User: A phenylalanine on one helix of my target, a CENP-V/GFA domain-containing protein from Pseudomonadota, sits among side chains from a 63-residue minibinder.

Target: MKMLTGGCACEKVRYECTDVPIVQLMCHCRDCQRSSGTAFSAFIMVASDRFRYLKSEPAFFETVAESGRLFRRGFCNHCGSQISAHWPTRPQLLLLTVGSLDDPSKFEPTAETWLARVPSWHPLHPSTVKFREAPAEGVKERIEAYFARRTQS

Starting binder: MWDQLTEEQRDYGEVIMIAFEGAKEEGAEDEVKYVKFFHKQFFPDVEEEEFDLVLAAAKEKMQ

Computed backbone of the complex, before any changes:
């Protein structure tokens, strides 16, 4: 079973995940820029039920994203490392910051979101699917509706 | 080819077709990468070979 591990710079927050990344992405929205201090935040998406904190949990703060969704960002309140993020409306999914991984070299992004906010000094990744703003939420909703009909029968 | 898919593979294919509609609505440059972005969030364990098989069946059905 593949294991992902990581944590903050001071090691007070540590985590493990027993799953492979679902999606790997870079987001260029202004909140992600401010959170990371650069042109983007890089995340791997994992299933929450395969994830656990091993030591202290991070502190959290919550924002309303430009899409209108609540977004919670986990950070170590001792050393400031950005650790995780999630949408409270999608509790089954968790984002881990690539910088908090013990081995960030395995990051292989497939998508970039919010290209509308990319500063001119930052080059785009050549292999990613590009979204000008947030990914089309209507697509996700249509897929979820399909499965709701299938699984409730 | 669609009719030869398992019931589970047809679910993969339905998700592919929904995502292709989204790709066309948004004018995505690389529709397959767009589709994979959504598909993997619902079916993270599907291997590349199986995805390619179902993708081909879904594309044929959409014609």

What surrounds it?

Reply: That is the target's Phe147, met by binder Asp11, Val15, Phe42 and Phe43. All structures and binding outcomes here are computed, not measured. Each variant mutates the incumbent, the best binder so far.

User: Would you expect E25K/K33A to destabilise the complex?

Reply: Yes, severely, the prediction says. Binder Glu25, in helix 1, forms a salt bridge with target Arg142, which lysine would probably repel. Alanine also removes the hydrogen bond from Lys33, in helix 2, to the target's Ser127 backbone. No reliable pose emerges, so the starting design stays.

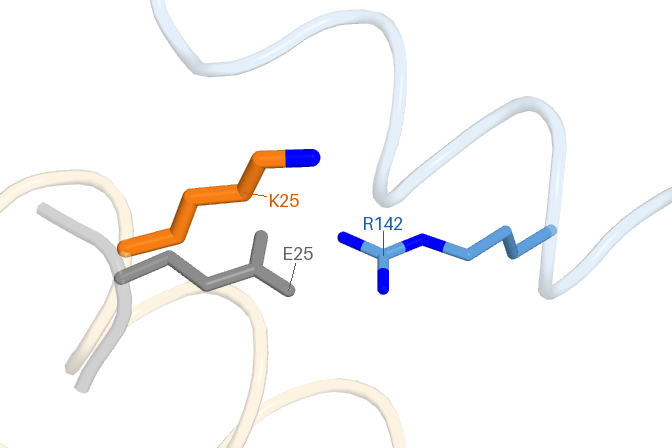
E25K overlaid on the earlier pose near Arg142, with the old side chain gray, the new orange and target residues blue. Throughout, dashed lines are the polar contacts of just the one model drawn; the text counts only contacts that most of the models share.

User: Is binding impaired by F37M/F38M?

Reply: Yes, greatly, in the model. In helix 2, Phe37 rests against target Val23, Ala111, Phe131 and Pro135, and Phe38 against Phe131, Ala136, Val139 and Lys140. The new pose is uncertain, but flexible methionines may fill this patch less well than flat rings.

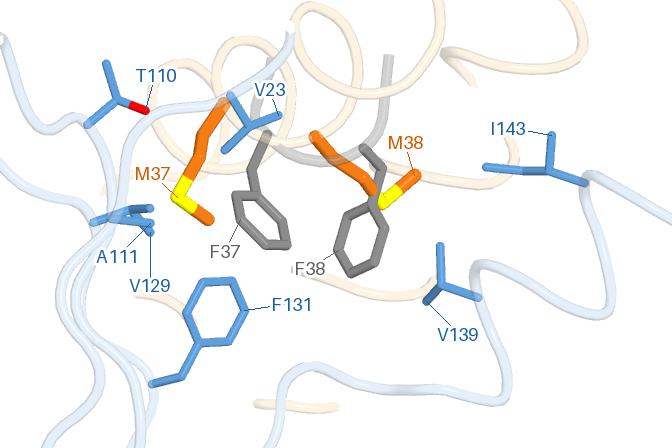
F37M/F38M overlaid near target Val23, Ala111, Phe131 and Val139.

User: Does D11K/K33R leave binding unchanged?

Reply: No, predicted binding drops sharply, with no dependable placement. Binder Asp11, in helix 1, hydrogen-bonds to target Tyr146 and pairs with Arg150. Lysine would put like charges together, though Arg33 may also contribute.

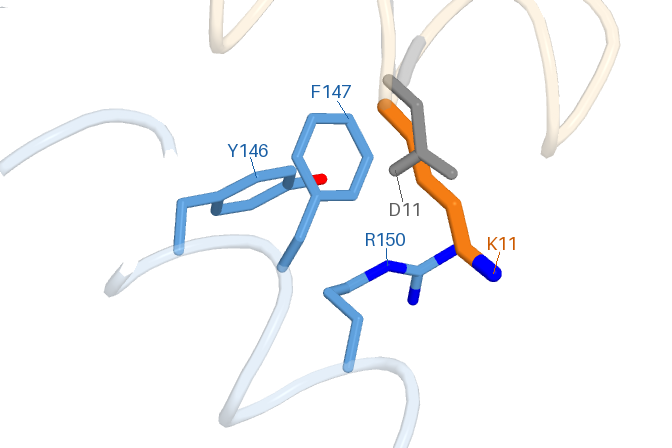
D11K overlaid near target Tyr146, Phe147 and Arg150.

User: Following D11E/E26N, how does the binder compare with the incumbent?

Reply: It is predicted to bind far worse, and its pose is unresolved. Glutamate keeps the charge, but its extra length may misalign it with target Tyr146 and Arg150. Binder Glu26 only grazes target Phe131 and Ala136, yet its mutation cannot be excluded as the cause.

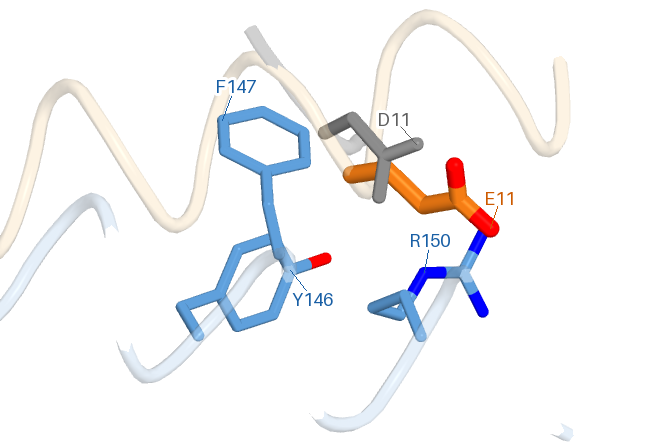
D11E overlaid near target Tyr146, Phe147 and Arg150.

User: Does K33R/F38K improve complementarity?

Reply: No, computed binding worsens greatly. Lysine replaces a ring with a charge in the greasy patch beside target Lys140, and arginine may disturb the bond to target Ser127. Without a trustworthy pose, both are inferences.

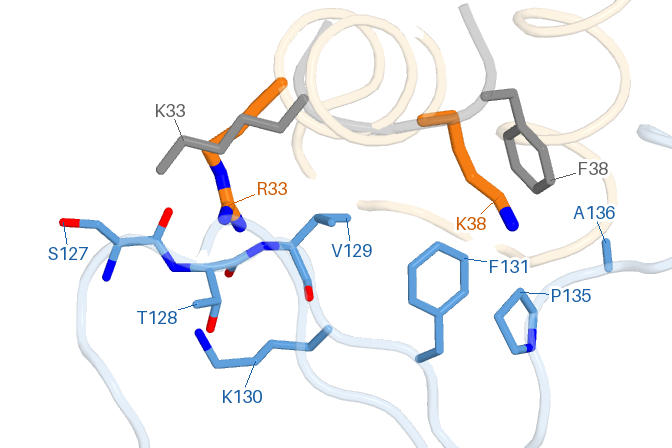
K33R/F38K overlaid near target Ser127, Val129, Phe131 and Ala136.

User: Would R10I/V15Q destabilise the complex?

Reply: Yes, a large loss is predicted, with no clear docking. In helix 1, Arg10 merely brushes target Tyr146, while Val15 nestles against target Ile143 and Phe147. A polar amide probably suits those nonpolar neighbours poorly.

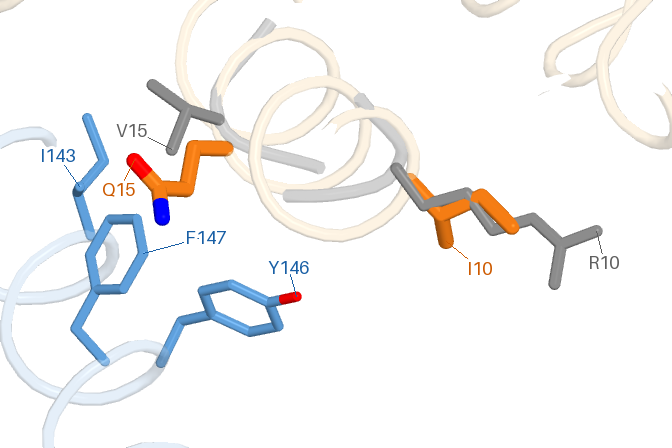
R10I/V15Q overlaid near target Ile143, Tyr146 and Phe147.

User: Is binding impaired by E14K/E25Y?

Reply: Yes, heavily, by prediction. Binder Glu14 lies against target Tyr146, and Glu25 pairs with target Arg142. The variant has no settled pose, perhaps because it removes acids facing an arginine-bearing helix.

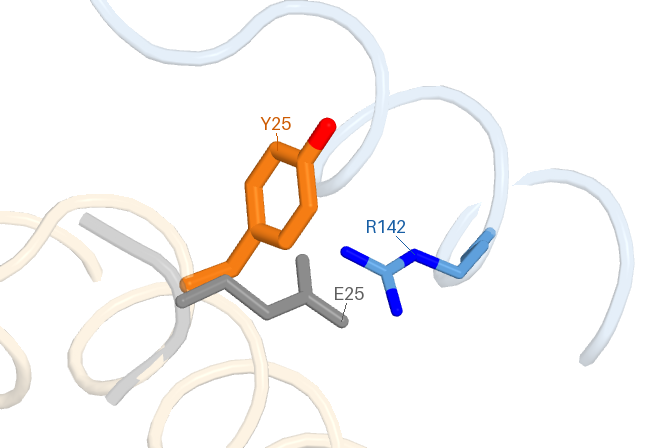
E25Y overlaid near target Arg142.

User: Does A19T/E26R leave binding unchanged?

Reply: No, modelled binding falls steeply and the pose becomes unreliable. In helix 1, Ala19 just reaches target Val139, and Glu26 is similarly marginal. Larger side chains might crowd the interface, but such light contacts don't explain the loss.

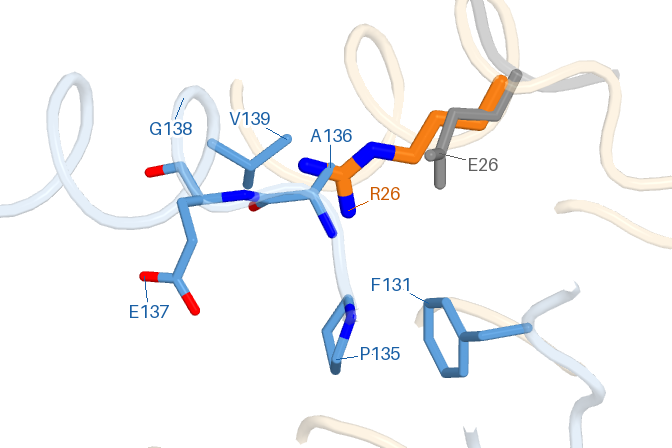
E26R overlaid near target Phe131, Ala136 and Val139.

User: How does E21R/K33Y compare with the incumbent?

Reply: It is expected to bind far worse, with no credible pose. Binder Glu21 also pairs with target Arg142, so arginine would turn attraction into repulsion. Tyrosine may also fit poorly where Lys33 meets the target's backbone.

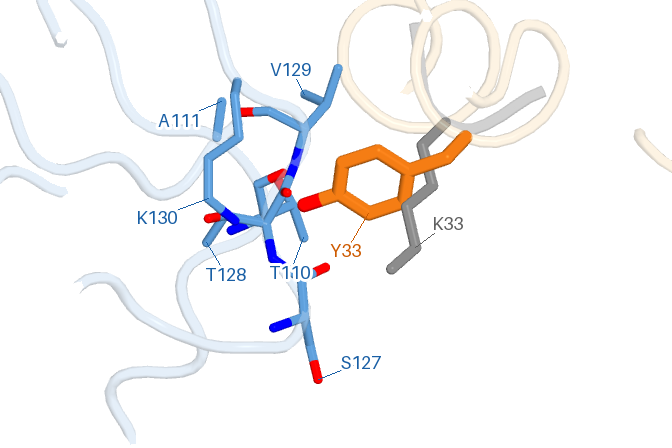
K33Y overlaid near target Ser127, Thr128 and Val129.

User: Does E26A/F43K improve complementarity?

Reply: No, predicted binding worsens. Binder Phe43, in the loop after helix 2, leans on target Phe147, whereas neither Lys43 nor Ala26 holds a steady contact. Binder Phe42 also loses touch with target Lys140. The lost ring packing plausibly matters.

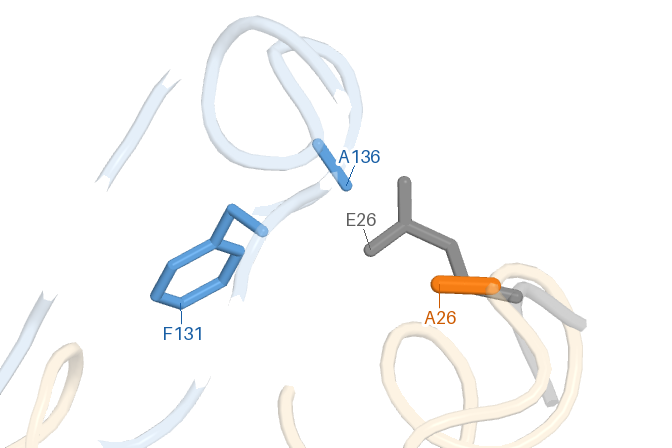
E26A beside target Phe131 and Ala136.

User: Would you expect R10Y/E25Q to destabilise the complex?

Reply: Yes, it is likely much less stable, and its placement is uncertain. Glutamine keeps Glu25's shape without the charge that attracts target Arg142. That suggests the charge matters, although Tyr10 could also interfere near target Tyr146.

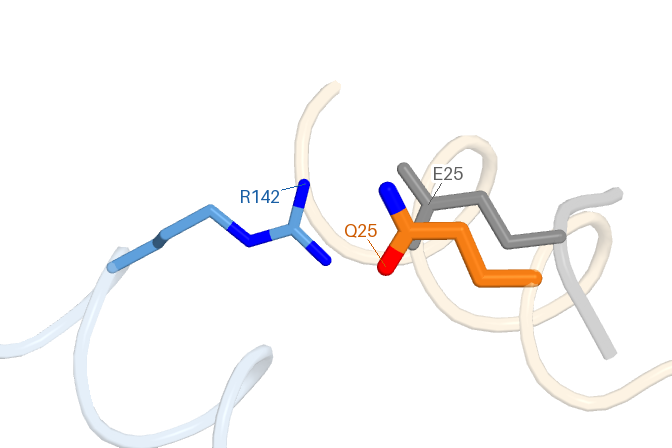
E25Q overlaid near target Arg142.

User: Is binding impaired by E21Q/E26D?

Reply: Yes, drastically, in the prediction. Gln21 cannot form a salt bridge with target Arg142, while Asp26 shortens a peripheral side chain. The lost charge is the likelier cause, but no firm pose supports that.

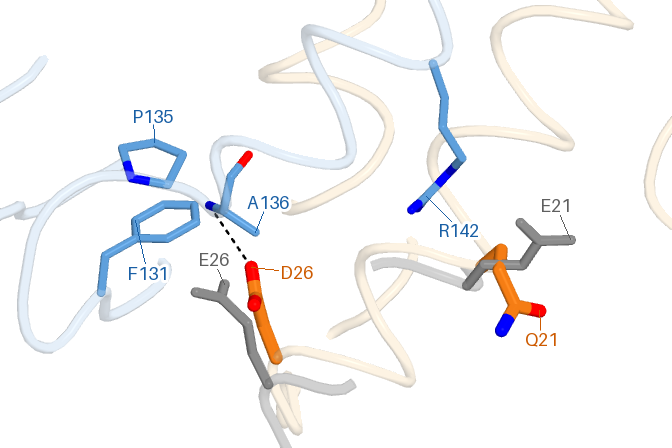
E21Q/E26D near target Arg142, Phe131 and Ala136.

User: Does E26D/D45Y leave binding unchanged?

Reply: No, predicted binding goes up. Asp45, in the binder's loop, sits near the like charge of target Asp19. Tyrosine removes that repulsion, hydrogen-bonds to target Asp49 and lies against Arg50. Asp26 makes no lasting contact, so Tyr45 is the plausible source, though it isn't isolated. Both mutations enter the incumbent.

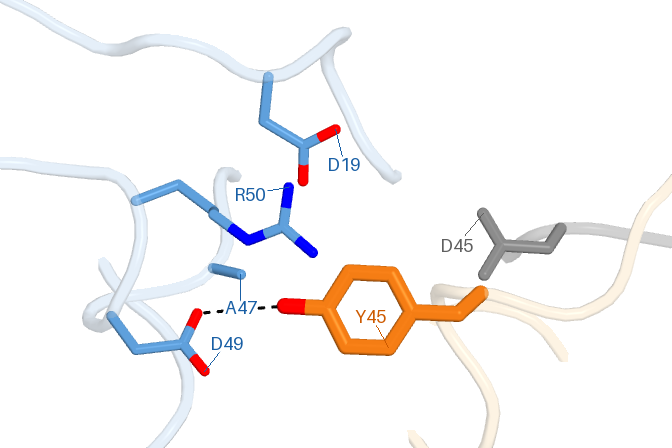
D45Y near target Asp19, Asp49 and Arg50.

User: Following F38R/Q41G, how does the binder compare with the incumbent?

Reply: Its computed binding is far worse, with no convincing pose. Arginine brings charge into Phe38's hydrophobic patch. Glycine discards Gln41's packing against target Met45 and hydrogen bond to target Lys140, and may loosen helix 2.

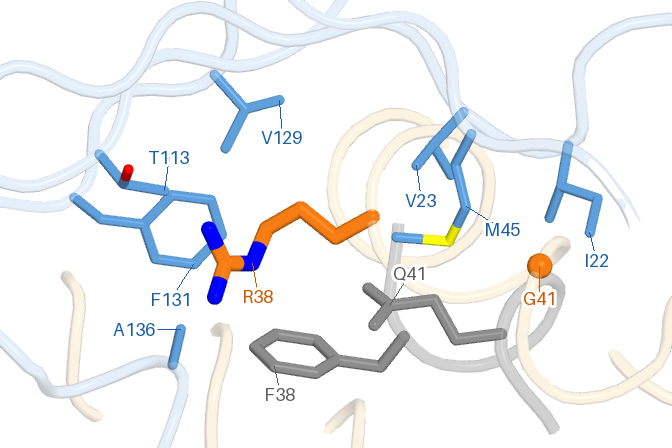
F38R/Q41G overlaid near target Met45, Phe131 and Ala136.

User: Does H39F/K61E improve the fit to the target?

Reply: Predicted binding improves, but the contacts don't explain why. Neither binder position, 39 in helix 2 or 61 in helix 3, touches the target consistently before or after. An effect on the binder's fold or overall charge is conceivable. Both mutations are carried forward.

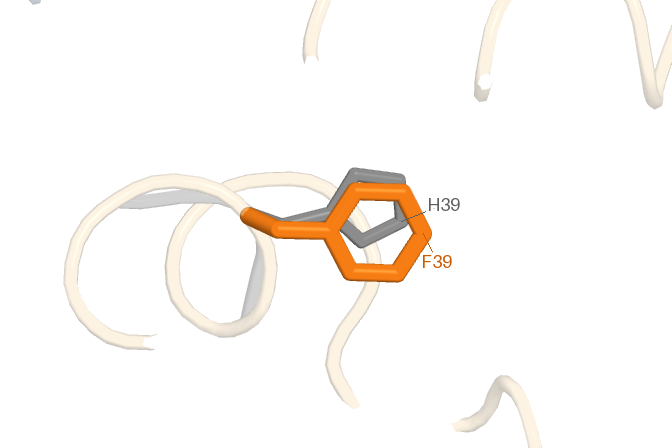
H39F, with no target residue close enough to draw.

User: Would K33A/Y45D destabilise the complex?

Reply: Yes, it is likely less stable, so the incumbent stays. Ala33 keeps the contact Lys33 now makes with target Val129 but loses the bond to Ser127. Asp45 gives up tyrosine's hydrogen bonds to target Asp49 and Arg50 and its packing on Arg50. Binder Lys40 also leaves target Ile22. The two mutations' effects cannot be separated.

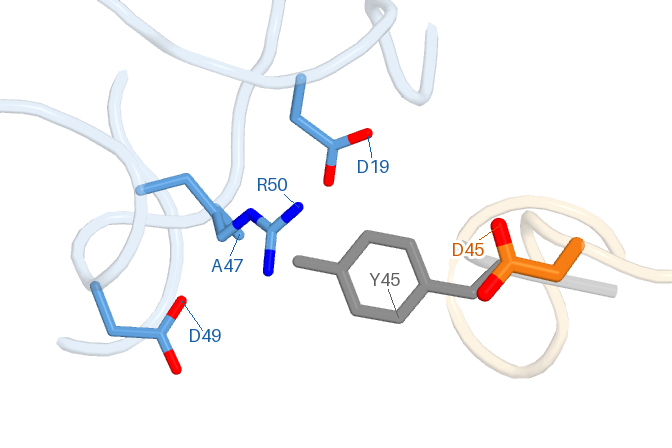
Y45D near target Asp19, Asp49 and Arg50.

User: Which design is best overall?

Reply: The one carrying E26D/H39F/D45Y/K61E, predicted to bind far better than the start: MWDQLTEEQRDYGEVIMIAFEGAKEDGAEDEVKYVKFFFKQFFPYVEEEEFDLVLAAAKEEMQ

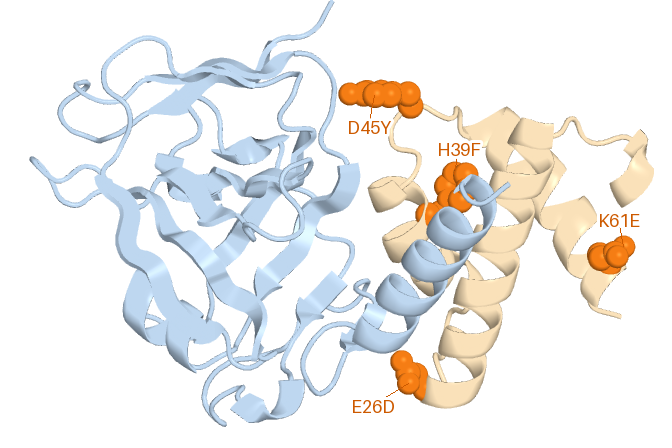
The final complex, with the target pale blue, the binder pale orange and mutated side chains as orange spheres.

User: What does this target want from a binder?

Reply: The predictions favor acids along helix 1: Glu21 and Glu25 for target Arg142, and Asp11 for Tyr146 and Arg150, which binder Glu7 also pairs with in the final model.

They favor nonpolar side chains at the centre: binder Val15, Ile18, Phe42 and Phe43 around target Ile143 and Phe147, and binder Tyr34, Phe37 and Phe38 around target Phe131. At the edges, binder Lys33 and Gln41 supply hydrogen bonds, and Tyr45 suits target Asp49 and Arg50.

They disfavor neutralising or reversing the arginine-facing acids, putting polar or charged groups at binder positions 15, 38 or 43, and leaving an acid at 45. Because mutations come in pairs, each single-position preference remains an inference.